Client: The target is a short chain dehydrogenase from Mycobacteriaceae: MATRLGATTWPLDLTDPDGIEAAAEPLVELDVLVHNAGVAYPGRFDDSTPEQWRACFEVNVTGAVALTQALLPALRAARGHVVFINSGAGLNASPGLAAYSASKFAQRAFADSLRADVPELRVTSVHPGRVDTEMQQDLVAYEGGQYDPAKFLKPETVARIVAEVIASPPDAHTHQVVVRPR

The starting minibinder is: MIDDIDQEEFKEALLEALKEELRKEEDDDRRREVRVKVLDDGGEDAGLVIVVNSERRRRRRRRR

Folding the sequences together gives this model.
Amino acid sequence: MATRLGATTWPLDLTDPDGIEAAAEPLVELDVLVHNAGVAYPGRFDDSTPEQWRACFEVNVTGAVALTQALLPALRAARGHVVFINSGAGLNASPGLAAYSASKFAQRAFADSLRADVPELRVTSVHPGRVDTEMQQDLVAYEGGQYDPAKFLKPETVARIVAEVIASPPDAHTHQVVVRPR
Amino acid sequence: MIDDIDQEEFKEALLEALKEELRKEEDDDRRREVRVKVLDDGGEDAGLVIVVNSERRRRRRRRR
Repeated sequence: MATRLGATTWPLDLTDPDGIEAAAEPLVELDVLVHNAGVAYPGRFDDSTPEQWRACFEVNVTGAVALTQALLPALRAARGHVVFINSGAGLNASPGLAAYSASKFAQRAFADSLRADVPELRVTSVHPGRVDTEMQQDLVAYEGGQYDPAKFLKPETVARIVAEVIASPPDAHTHQVVVRPR
Repeated sequence: MIDDIDQEEFKEALLEALKEELRKEEDDDRRREVRVKVLDDGGEDAGLVIVVNSERRRRRRRRR
């Protein structure tokens, strides 16, 4: 029997830790937290700005930390699962993504530390390669190449892999998933 | 301004994939309800919270 799924907007300011804490307090149990999203500013290091570097770390790192801290009591109560949608840029640095890559390396370190410090949780880092999206089309155009969607992952493929990890039997603890286009 | 994954396409795909995976649960287990909260901070997508709720929907599972 199919279960209907719904989604609601949760208005939060990630720069307001007290607001996040207050909004999270009513959550008694949380089975899964997915950290999905971040900011990136393509460009070579010598074109980057301190503001872009701060923004990457504020959103991709400390924002994820603050949200996880606020939800930790609910996650513990459920022996829950924290999933980070990281990136291949969190495993290898490439030209043109310095601040983003640094922030995703840091996010991976946070995930590893959370796993070690809170052993009742499952914590998974997912590292997808480049995905076929409008954003990727823009990036390829910026790089001066021709867009070939067959060279990139479909968003649906990444989503299916993540869903399978979330649905894993409770005796399994997936630490890291690396998925690249064929 | 460029993200790895388009937030709306990925969020919708993840919801559909979770629906499919959770249909495979055993009949004797608790029914699980998936609720999704999407963080909204004024046009910037900072995260995705997925509540896979283990609450009983109708009755408690009996033990003998």

Consultant: Every structure and outcome here is computed rather than measured.

Client: True or false: with Phe10→Met/Ala13→Gly, the binder holds the target less tightly.

Consultant: True, binding is predicted to weaken. Binder Phe10 originally packs against target Asn36, Ile85, Val158 and Ala159, and Ala13 against target Glu156. The variant has no reliable placement. Losing the ring could cost packing, while glycine may loosen the binder's helix.

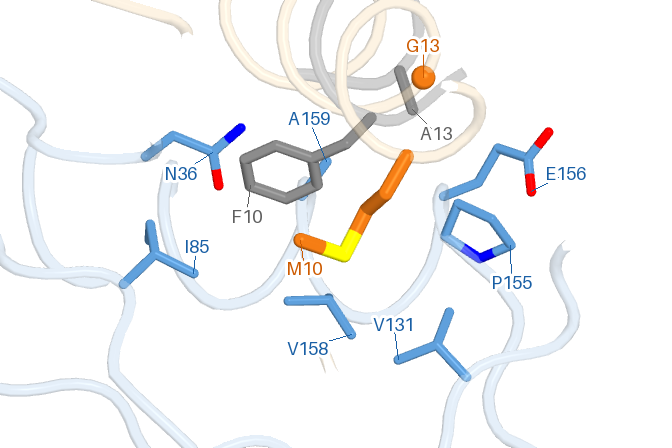
Phe10→Met/Ala13→Gly, with old side chains gray, new ones orange, and target residues including Asn36, Ile85 and Glu156 blue. The close-ups each come from a single predicted structure, whose polar contacts are dashed; the text goes by what most predictions agree on, which may be fewer bonds.

Client: Would Met1→Leu/Asp40→Phe/Asp45→Arg/Val49→Tyr make a stronger or weaker binder?

Consultant: Neither; predicted binding is comparable. Binder Phe40 keeps its backbone hydrogen bonds and adds packing on target Thr9, while Tyr49 trades target Leu30 for Leu27 and Leu33. Leu1 and Arg45 also find partners, but binder Ile50 stops packing on target Val32.

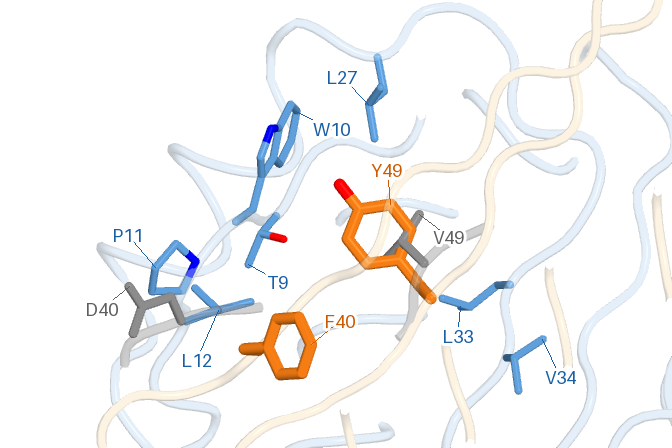
Val49→Tyr and Asp40→Phe with target Thr9, Trp10, Leu27 and Leu33.

Client: Would Leu15→Gln/Leu48→Lys be worth keeping?

Consultant: No, predicted binding declines. Binder Leu15 packs on target Leu5, and Leu48 on target Val34, but the variant cannot be placed with confidence. Polar replacements probably suit these greasy contacts poorly.

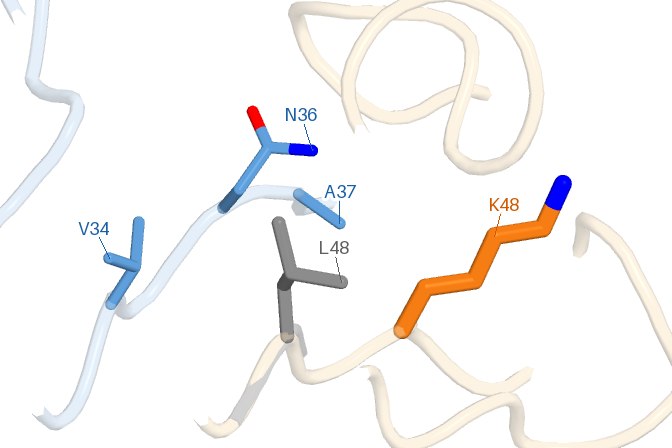
Leu48→Lys, laid onto the earlier pose, with target Val34, Asn36 and Ala37.

Client: True or false: Leu48→Phe/Asn53→Arg binds less tightly than the best design so far.

Consultant: False; it is predicted to bind more tightly, and both mutations carry forward. The binder's second strand slides along the target: position 48 moves its backbone hydrogen bonds from target Val34 to Asn36 and Ala37, and packs on Asn36. Binder Arg53 only grazes target Glu29 and Asp31. The new alignment may fit better, although the first strand loses some backbone bonds.

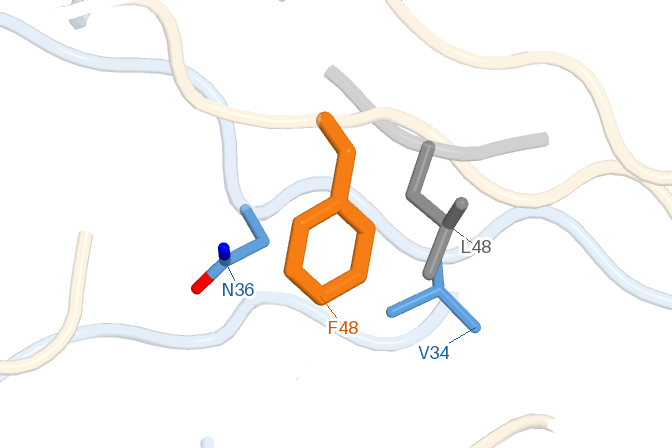
Leu48→Phe with target Val34 and Asn36.

Client: Is Phe10→Leu/Ile50→Leu stronger or weaker?

Consultant: Weaker in the prediction. Binder Leu50 preserves the contacts with target Val34. Leu10 still touches target Pro155, Val158 and Ala159 but loses Asn36 and Ile85, suggesting that it lacks the ring's reach.

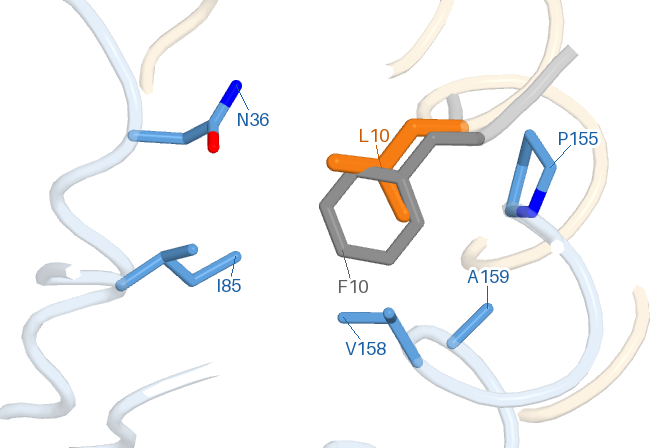
Phe10→Leu with target Asn36, Ile85, Val158 and Ala159.

Client: Would Glu12→Tyr/Ile50→Ser be worth adopting?

Consultant: No, computed binding falls. Binder Tyr12 reaches target Met1 and Ala2, where glutamate had no lasting partner. But Ser50 loses the packing and backbone bonding to target Val34, and the shifted binder gives up hydrogen bonds to target Asn36. Serine may be too small and polar to secure this strand.

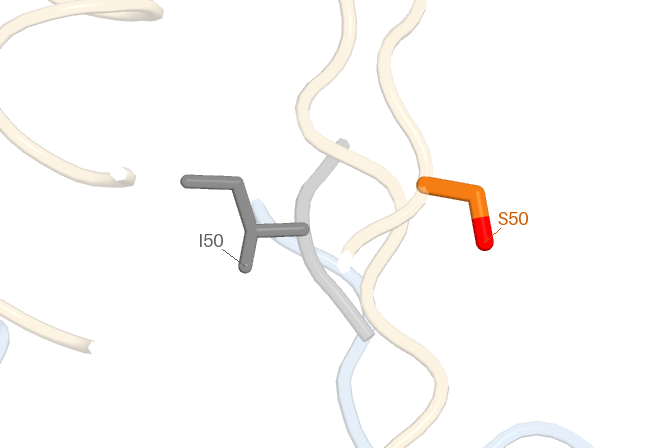
Ile50→Ser, with the old binder laid onto the new pose and no target residue near enough to draw.

Client: True or false: Glu33→Ile/Val34→Ile/Val52→Ile/Ser54→Ile weakens binding.

Consultant: False; predicted binding improves, and this becomes the best design so far. Binder Ile52 keeps its contacts with target Asp31 and Val32, while Ile54 exchanges a side-chain hydrogen bond to Asp31 for packing. Ile33 stays clear of the target, and Ile34 loses target Leu5. The contacts hardly explain the gain; isoleucine's preference for strands might.

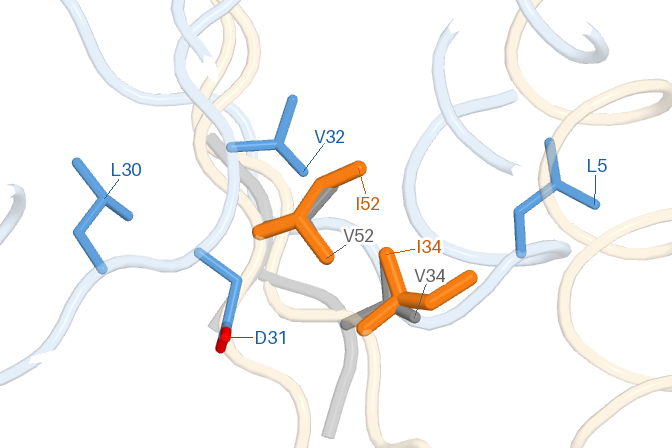
Val52→Ile and Val34→Ile with target Leu5, Asp31 and Val32.

Client: Does Glu9→Gln/Phe10→Ala give a stronger or weaker binder?

Consultant: Much weaker, as modelled, with no dependable pose. Binder Gln9 would remove a like charge near target Glu156, but Ala10 strips away the ring resting on target Asn36, Val158 and Ala159. That loss plausibly outweighs any relief.

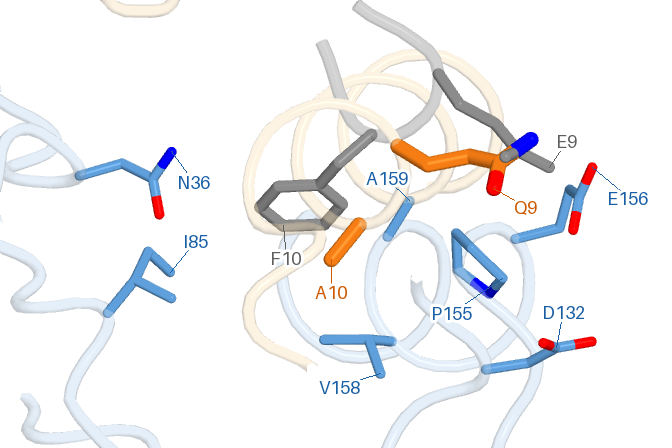
Phe10→Ala/Glu9→Gln, laid onto the earlier pose, with target Asn36, Glu156, Val158 and Ala159.

Client: Is Arg23→His/Leu39→Phe worth keeping?

Consultant: Yes, predicted binding improves, so both stay. On the binder's first strand, Leu39 packs on target Leu12 alone, whereas Phe39 also reaches Trp10 and Ala23. The broader ring probably covers this hydrophobic patch better. Binder His23 merely brushes target Leu5.

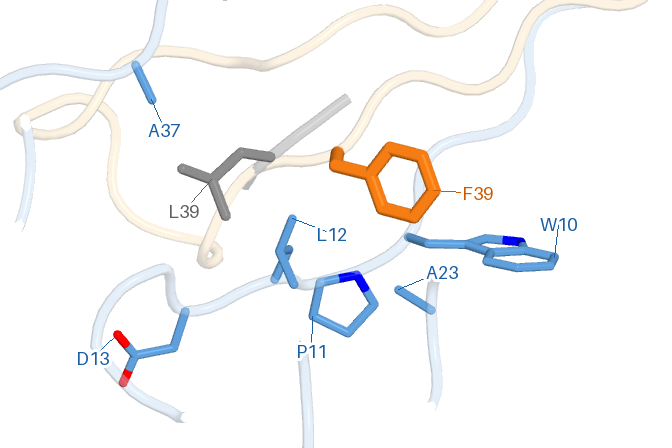
Leu39→Phe with target Trp10, Leu12 and Ala23.

Client: True or false: Asp4→Gly/Arg31→Glu binds less tightly.

Consultant: False; predicted binding is roughly equal. Binder position 4, in the opening loop, loses its packing on target Met135, perhaps offset by new contacts from binder Met1. Position 31 has no persistent partner with either charge.

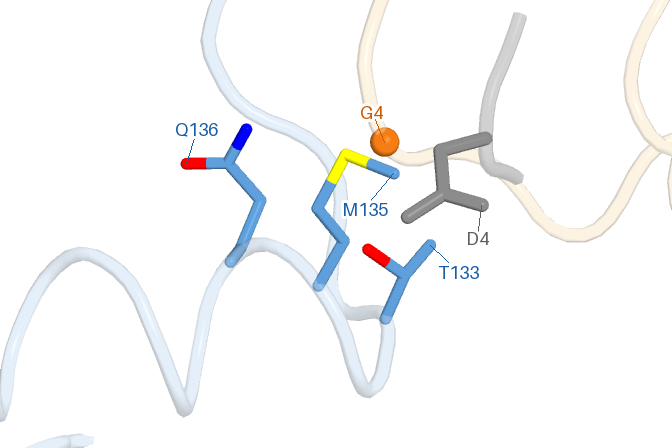
Asp4→Gly with target Thr133, Met135 and Gln136.

Client: Would you call Glu12→Asp/Val36→Glu/Val38→Leu/Asp45→Ile stronger or weaker?

Consultant: Far weaker, by prediction. Binder Glu36 and Leu38 keep their backbone bonds, but position 36 loses target Leu5 and the pose shifts. Asp12 and Ile45 make no steady contact. Replacing strand-favoring valines and putting a charge against target Ala7 may both hurt.

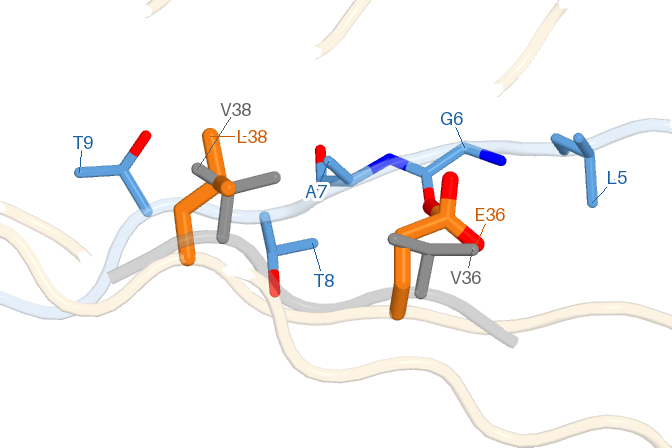
Val36→Glu and Val38→Leu with target Leu5, Ala7 and Thr8.

Client: Would Leu22→Phe/Val51→Leu be worth keeping?

Consultant: Not especially; computed binding barely changes. Binder position 22 exchanges target Ala167 for Ile166, and Leu51 extends beyond target Leu30 to Leu33 and Leu71. Contacts lost elsewhere, including those with target Leu5 and Leu27, may cancel the extra packing.

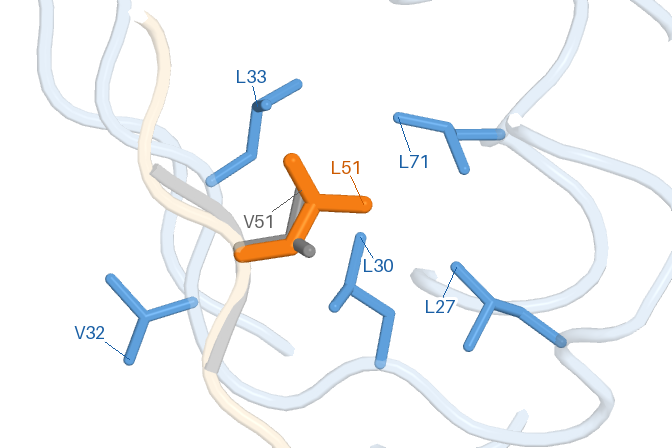
Val51→Leu with target Leu30, Leu33 and Leu71.

Client: True or false: Leu22→Trp/Val36→Phe/Asp40→Phe/Asp41→Leu binds less tightly.

Consultant: True, according to the prediction. Binder Trp22 scarcely reaches target Ala167, where leucine packs, and Phe36 loses target Leu5. Phe40 and Leu41 gain packing but lose backbone bonds to target Trp10 and Leu12, respectively. The added bulk may disturb the fit.

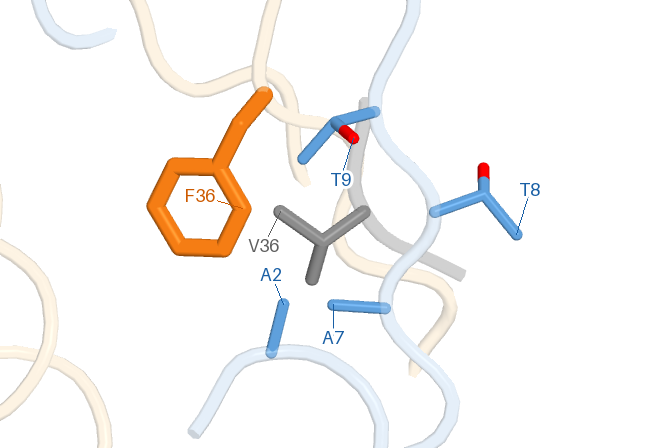
Val36→Phe, with the old binder laid onto the new pose, near target Ala7, Thr8 and Thr9.

Client: Is Lys37→Arg/Val49→Pro stronger or weaker?

Consultant: Predicted to be much weaker. Binder Arg37 keeps target Trp10 but loses Leu27. Pro49 adds target Leu14 and Ala37 to the existing Leu67 contact, yet the pose shifts and the binder's helix sheds contacts. Proline has a constrained backbone with no amide hydrogen, so it probably distorts the strand.

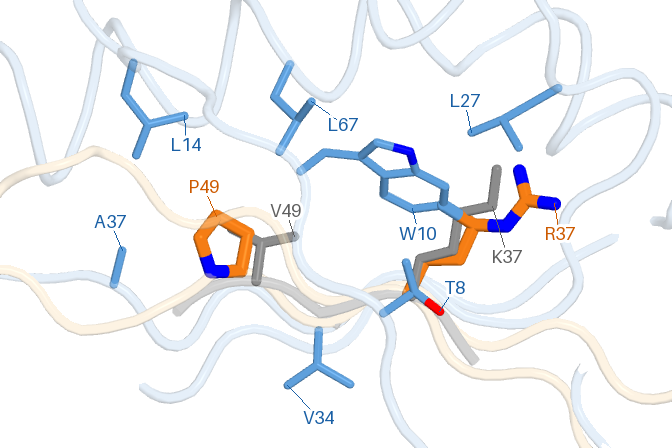
Val49→Pro/Lys37→Arg with target Trp10, Leu14, Leu27 and Leu67.

Client: Would Glu25→Gln/Arg32→Ile be worth adopting?

Consultant: Yes, modelled binding improves, and both are kept. Binder Glu25 has no steady partner, whereas Gln25 hydrogen-bonds to the backbone of target Ala167. Its amide can donate a hydrogen bond, which charged glutamate cannot. Position 32 remains out of contact, though isoleucine could stabilize its strand.

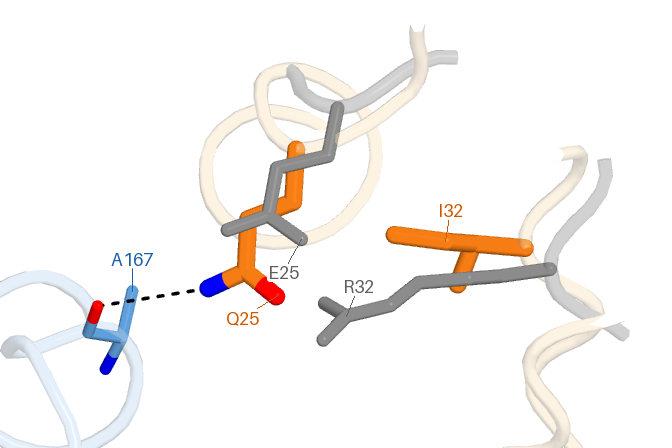
Glu25→Gln/Arg32→Ile with target Ala167.

Client: True or false: Met1→Trp/Phe10→Val binds less tightly.

Consultant: True, predicted binding drops sharply. Binder Trp1 gains packing on target Ile85, Pro128, Val131 and Val158. However, Val10 loses target Asn36, Val158 and Ala159, and only skims Pro155. A well-packed terminus apparently cannot replace that anchor on the helix.

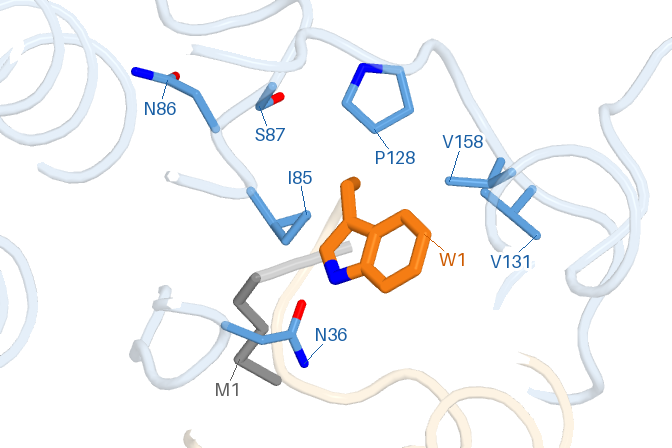
Met1→Trp, with the old binder laid onto the new pose, among target Ile85, Pro128, Val131 and Val158.

Client: Which design is best overall?

Consultant: The one from the Glu25→Gln/Arg32→Ile round, which has a confidently modelled interface and is predicted to bind far better than the start: MIDDIDQEEFKEALLEALKEELHKQEDDDRRIIIRVKVFDDGGEDAGFVIVIRIERRRRRRRRR

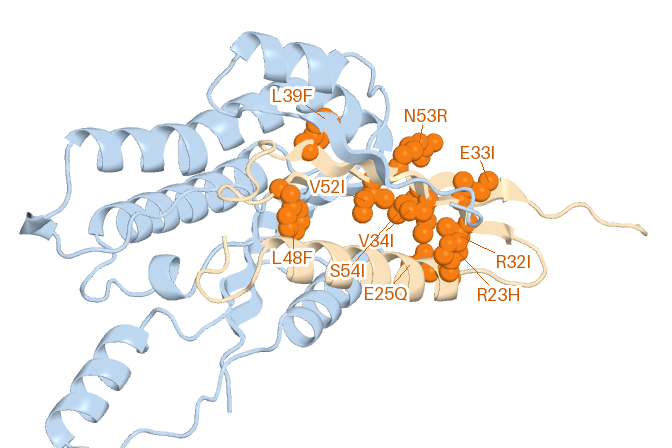
The final complex, with the target pale blue, the binder pale orange, and side chains differing from the start as orange spheres.

Client: What does this target want from a binder?

Consultant: The predictions favor a hydrophobic helix face alongside two strands paired with the target's backbone. On the binder's helix, they favor phenylalanine at 10 against target Asn36, Val158 and Ala159, leucines at 14, 18 and 22 along target Ala159 to Ala167, and glutamine at 25 for a backbone hydrogen bond.

On the binder's strands, they favor valines at 36 and 38, phenylalanine at 39 beside target Trp10, phenylalanine at 48 against target Asn36, and isoleucines at 50, 52 and 54. Binder Arg53 ends up forming salt bridges with target Glu29 and Asp31.

They disfavor replacing Phe10, putting polar residues at hydrophobic contacts, placing proline in a strand, and adding bulk at the expense of backbone pairing. Since mutations always come in groups here, each preference is an inference.